# Side-chain replacements in an antibody Fv against an Anaerobacillus DUF2642 domain-containing protein

Target, the DUF2642 domain-containing protein: MNPLKKLKENSTSVSLELKIPYRGLTSVYGTILDIDEEKHSLLFYTVDFHVVEHFNLKDIDHITAGNQILSFIFVKD

Starting Fv, numbered sequentially along each chain: VH: QVQLVQSGAEVKKPGSSVKVSCKASGYSFSDFFINWVRQAPGQGLEWMGRIFPKVDFTDYNGKFKGRVTITADKSTSTAYMELSSLRSEDTAVYYCARDIDLPGDSEYWGQGTLVTVSS VL: DIVMTQTPLSLPVTPGEPASISCRSSKSLLTPNGINRLYWYLQKPGQSPQLLIYQASNRFSGVPDRFSGSGSGTDFTLKISRVEAEDVGVYYCAQYLEPPYTFGGGTKVEIK

All structures and effects on binding described here were predicted by computation rather than measured.

## 1. VL T31S/F60L

VL T31S/F60L scored above the starting design and became the parent. In CDR-L1, T31 had hydrogen-bonded to target D48, whereas the smaller serine lay against target Y29. Position 60 in CDR-L2 made no lasting contact with either side chain. CDR-H3 also shifted: VH D99 gained hydrogen bonds to target Y45 and H50, and VH I100 met H50, while VH D101 and P103 disengaged. Neither replacement could be credited alone.

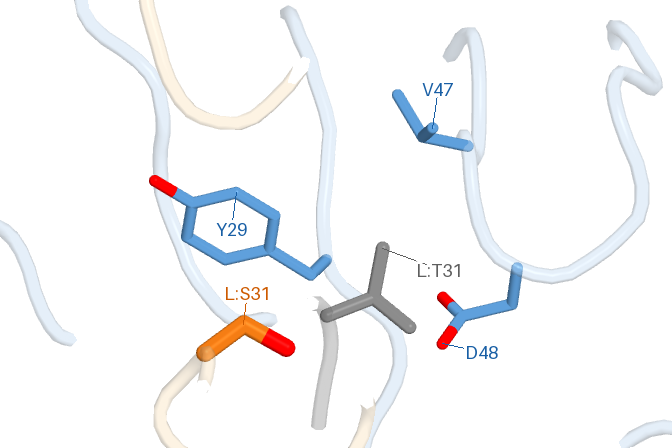
VL T31S near target Y29, V47 and D48, with the old side chain gray, the new one orange and target residues blue. In every panel, a dashed line is a polar contact in that particular model; the discussion ignores those that don't recur across predictions.

## 2. VH L102I

With VH L102I the score was essentially unchanged, and the parent was kept. Both isomers rested against target F49 and H50 from CDR-H3. Isoleucine added backbone hydrogen bonds with target R23 and F49 to no evident benefit, suggesting that either aliphatic shape suited this spot.

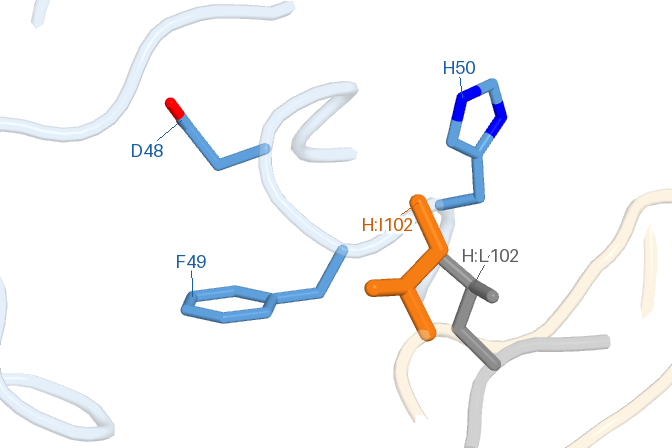
VH L102I beside target D48, F49 and H50.

## 3. VL Y96D

By the model, VL Y96D was more likely to bind, and it was carried forward. The CDR-L3 tyrosine had leaned against target H50, and aspartate hydrogen-bonded to it instead. A compact carboxylate may be a better partner for this imidazole than a bulky ring. The gain came despite VH D99 losing its bond to H50 and VL N33 its bond to target D48.

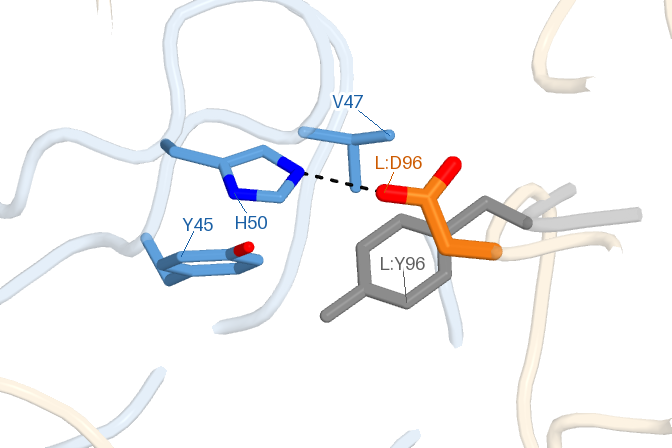
VL Y96D with target Y45, V47 and H50.

## 4. VH F52L and VL S31G

The combination of VH F52L and VL S31G scored far below the parent and was dropped. In CDR-H2, F52 had covered the hydrophobic strand residues L33, L43 and V52 of the target, while VL S31 had hydrogen-bonded to target D48. The variant could not be placed reliably on the target, so its contacts were unknown. Losing the ring, the hydroxyl or both may have been responsible.

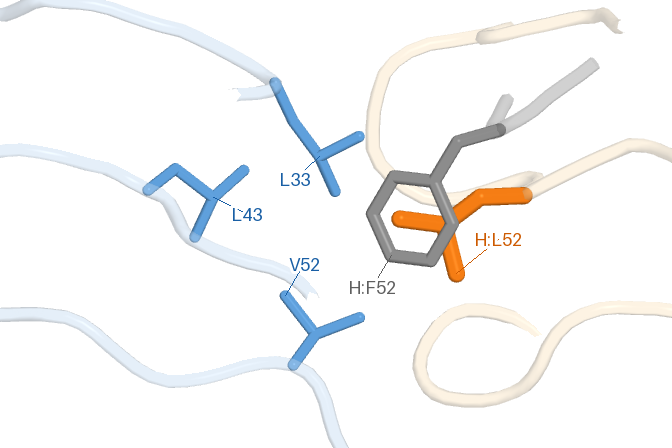
VH F52L with target L33, L43 and V52.

## 5. VH F33L/I100F

VH F33L/I100F was less likely to bind, by the model, and the parent stood. In CDR-H1, F33 had spanned target L33 and Y45, but leucine reached only Y45. In CDR-H3, F100 still touched target H50 but lacked the backbone hydrogen bond that I100 had made to it. VL S31 and I35 also lost contact with target D48. Reduced hydrophobic coverage and added bulk near H50 were both plausible causes.

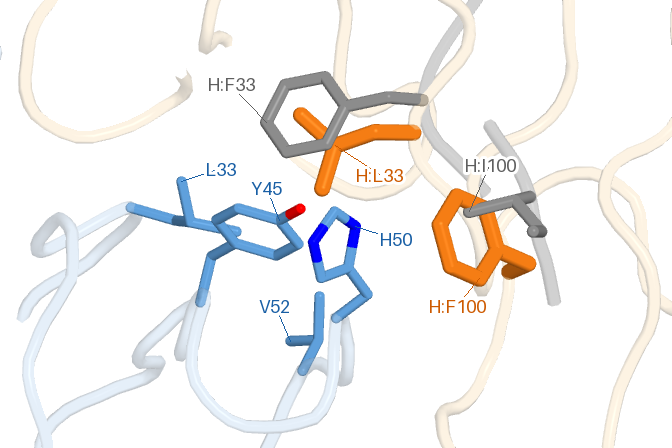
VH F33L/I100F among target L33, Y45, H50 and V52.

## 6. VL D96E

VL D96E scored level with the parent and was not adopted. The longer CDR-L3 acid gave up the hydrogen bond to target H50 and only grazed V47 and H50. VH D99 regained its own bond to that histidine, which may have compensated.

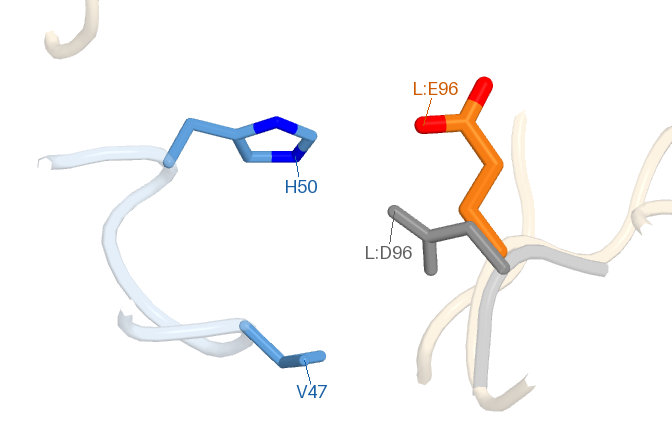
VL D96E near target V47 and H50.

## 7. VH R50Q

A score far below the parent's ruled out VH R50Q. The CDR-H2 arginine had only brushed target T31 and Y45, and glutamine made no persistent contact. So small a change in contacts did not explain the result. The arginine's charge or its support of neighboring loops may have mattered.

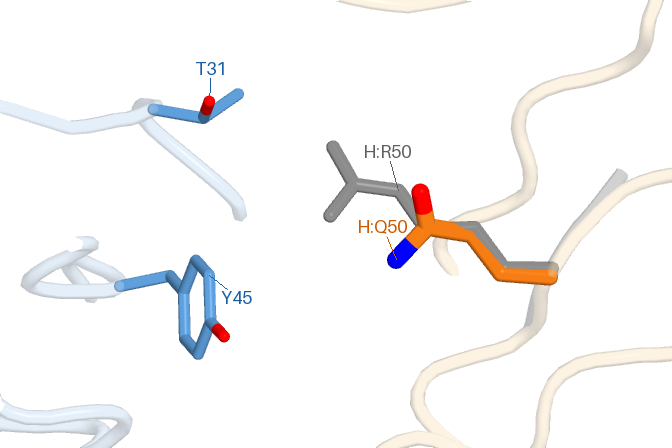
VH R50Q with target T31 and Y45.

## 8. VH F52V and VL R37H

Pairing VH F52V with VL R37H made binding less likely in the model, and both were discarded. Valine scarcely reached target L33 and V52, where phenylalanine had covered these and L43. In CDR-L1, R37 had formed a salt bridge with target D48 and hydrogen bonds to H50 and the V47 backbone. Histidine retained only contact with V47 and a hydrogen bond to D48. The uncovered hydrophobic patch was a plausible cause, although the replacements were not separated.

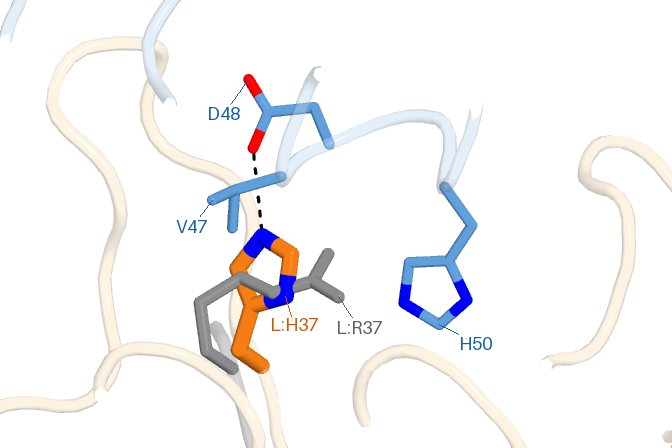
VL R37H beside target V47, D48 and H50.

## 9. VH F33W

VH F33W scored below the parent, which was retained. Tryptophan lay against target L33 and Y45 just as phenylalanine had, so the contacts offered no clear explanation. Taken with the earlier leucine variant, the result suggested that phenylalanine was close to the size this CDR-H1 site accommodated best.

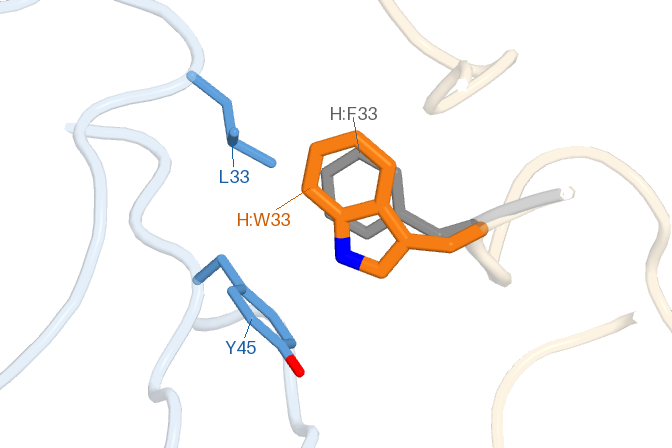
VH F33W against target L33 and Y45.

## 10. VH D59H and VL N33H

The model rated VH D59H with VL N33H far less likely to bind, and the pair was rejected. In CDR-H2, H59 settled against target S11, which aspartate had only skimmed. In CDR-L1, H33 kept asparagine's hydrogen bond to the target S27 backbone, added bonds to S27 and D48, and touched L25 and V28. These added contacts did not account for the decline; crowding by the rings or loss of the negative charge might have contributed.

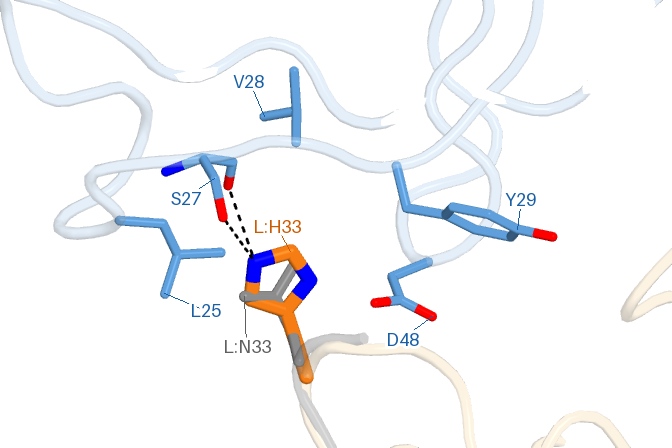
VL N33H with target L25, S27, V28, Y29 and D48.

## 11. VL P32R

VL P32R fell far below the parent in score and was set aside. The CDR-L1 proline had rested on the ring of target Y29. Arginine reached instead to target S15 and formed a salt bridge with E17, while neighboring VL S31 lost its bond to target D48. The new ion pair apparently could not make up for proline's fit and its restraint on the loop.

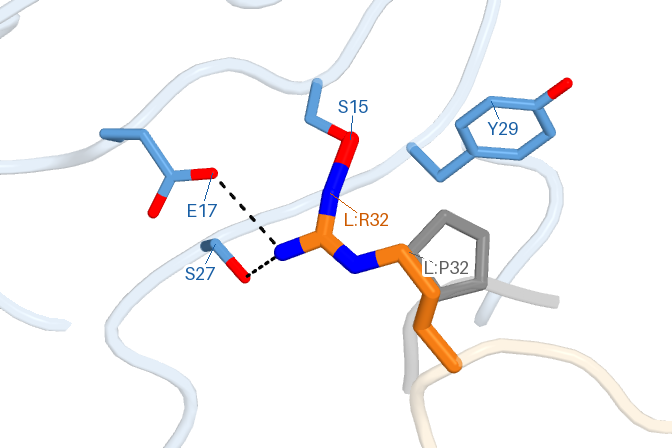
VL P32R near target S15, E17, S27 and Y29.

## 12. VL R37Q

VL R37Q scored above the parent and replaced it. Glutamine stayed against target V47 and hydrogen-bonded to D48, giving up arginine's salt bridge and its bonds to H50 and the V47 backbone. Meanwhile, VH D99 engaged target H50, and VL N33 bonded to D48. The shorter, neutral amide may have left room for other partners around this target loop. Histidine had made similar direct contacts, but its effect was confounded by VH F52V.

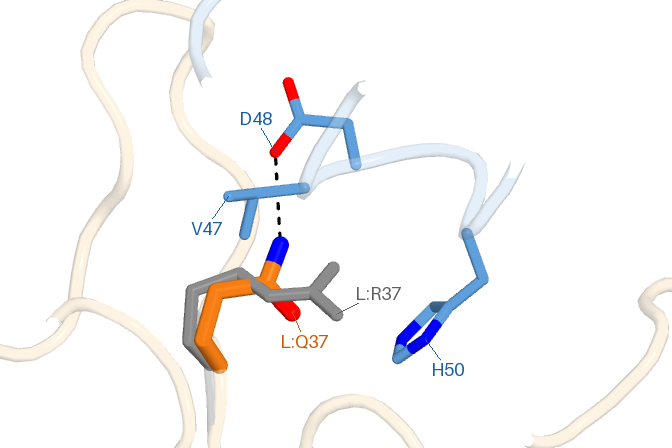
VL R37Q beside target V47, D48 and H50.

## 13. VL D96E

Tested on the new parent, VL D96E again left the predicted likelihood of binding about the same, and aspartate was kept. Glutamate once more traded the hydrogen bond to target H50 for marginal contact with V47 and H50. That bond therefore seemed dispensable, and the earlier gain at this position may have owed more to removing tyrosine or introducing negative charge.

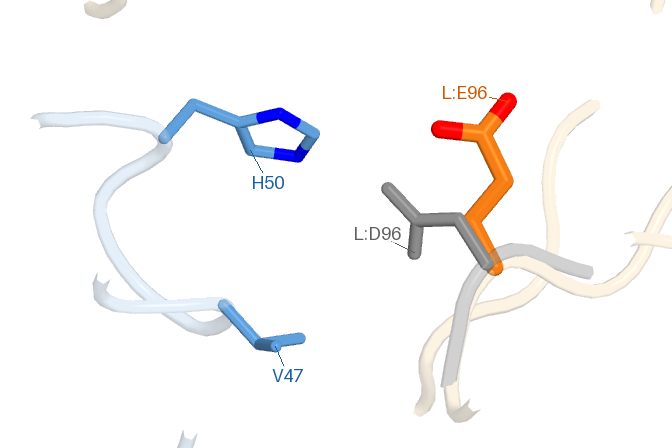
VL D96E with target V47 and H50.

## 14. VH F57Y

VH F57Y scored about the same as the parent and was not taken forward. Both CDR-H2 rings lay against target L33, but tyrosine exchanged contact with target T31 for a hydrogen bond to S11. The trade appeared even, consistent with a site at the edge of the hydrophobic patch that tolerated a hydroxyl.

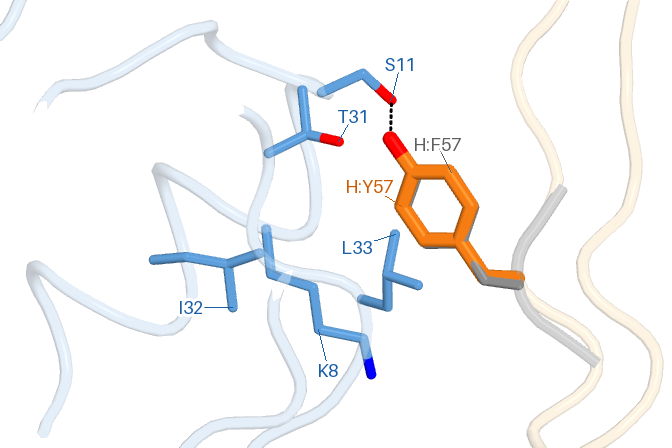
VH F57Y among target K8, S11, T31, I32 and L33.

## 15. VH T58P

Binding was less likely with VH T58P, according to the model, so the parent remained. Threonine had been only marginally in touch with target S11, and proline made no sustained contact. Its neighbors changed more: VH V55 and F57 both left target L33, and F57 moved from target T31 to the helical residue K8. Proline probably distorted the CDR-H2 backbone that positioned them.

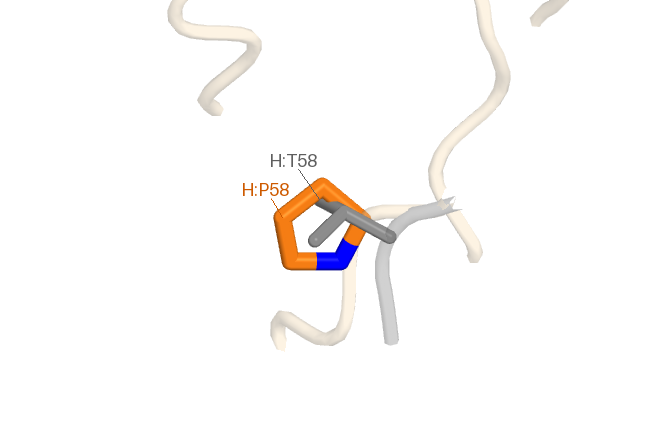
VH T58P, with no target residue close enough to be drawn.

## 16. VL Y39H/Q55H

VL Y39H/Q55H scored below the parent and was not retained. The CDR-L1 tyrosine had hydrogen-bonded to target H50, which the shorter histidine hardly reached. In CDR-L2, H55 preserved glutamine's bond to the target D48 backbone. VL L97 also lost its backbone bond to target Y29. Reduced reach at position 39 was a reasonable explanation, though it was not tested alone.

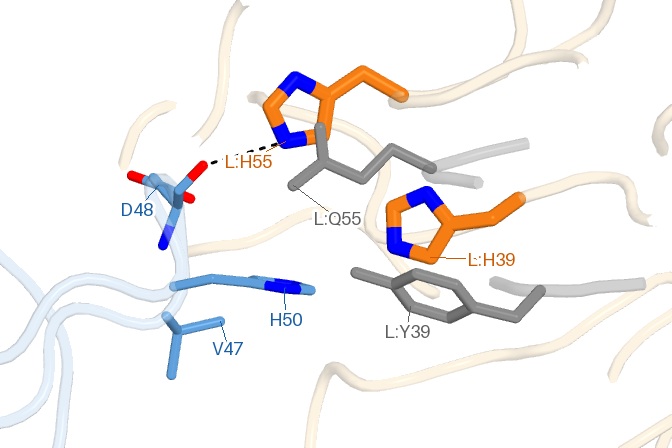
VL Y39H/Q55H near target V47, D48 and H50.

## 17. VL N33T/Q55D

The model judged VL N33T/Q55D much less likely to bind, and the parent was kept. Threonine still bonded to target D48 and touched S27, but lost asparagine's contact with L25 and its bond to the S27 backbone. VL D55 lost the bond to the target D48 backbone, and VH D99 released target H50. A carboxylate, which normally cannot donate a hydrogen bond, may also have been repelled by D48.

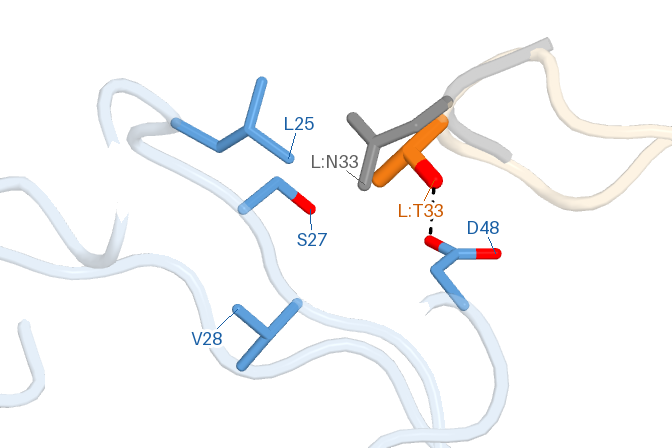
VL N33T with target L25, S27, V28 and D48.

## Final design and the target's preferences

The best design carried VL T31S/R37Q/F60L/Y96D with VH unchanged. It scored far above the starting design, and its interface was predicted with confidence.

Final Fv: VH: QVQLVQSGAEVKKPGSSVKVSCKASGYSFSDFFINWVRQAPGQGLEWMGRIFPKVDFTDYNGKFKGRVTITADKSTSTAYMELSSLRSEDTAVYYCARDIDLPGDSEYWGQGTLVTVSS VL: DIVMTQTPLSLPVTPGEPASISCRSSKSLLSPNGINQLYWYLQKPGQSPQLLIYQASNRLSGVPDRFSGSGSGTDFTLKISRVEAEDVGVYYCAQDLEPPYTFGGGTKVEIK

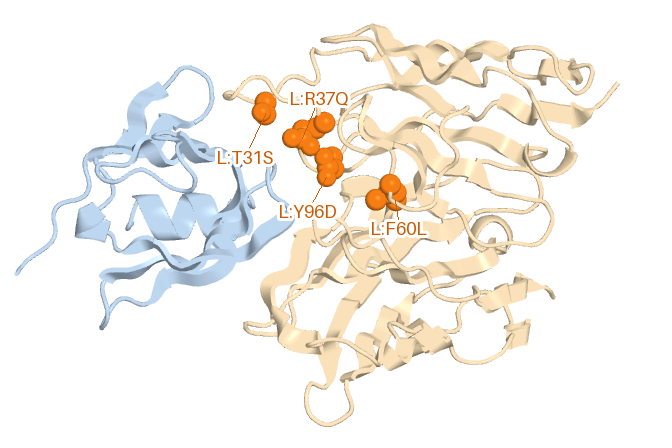
The whole final complex, with the target pale blue, the binder pale orange and side chains that differ from the start as orange spheres.

The predictions favored hydrophobic cover for target L33, L43, Y45 and V52, supplied by VH F33, F52, V55 and F57. Phenylalanine was preferred at VH 33 and 52, although smaller residues were tried only alongside other replacements. Tyrosine was tolerated at VH 57.

Around target H50, they favored an acid at VL 96, together with hydrogen bonds from VH D99 and VL Y39 and aliphatic contact from VH I100 and leucine or isoleucine at VH 102. Target D48 was best served by neutral hydrogen-bond donors at VL S31, N33, Q37 and Q55, with glutamine preferred to a salt-bridging arginine at VL 37. Target Y29 was met by VL P32 and L97.

The predictions argued against replacing VH R50 with glutamine or VL P32 with arginine, enlarging VH F33, or placing proline at VH 58. Less certainly, they disfavored an acid at VL 55 and replacement of VL N33 or Y39. Additional contacts alone did not make predicted binding more likely.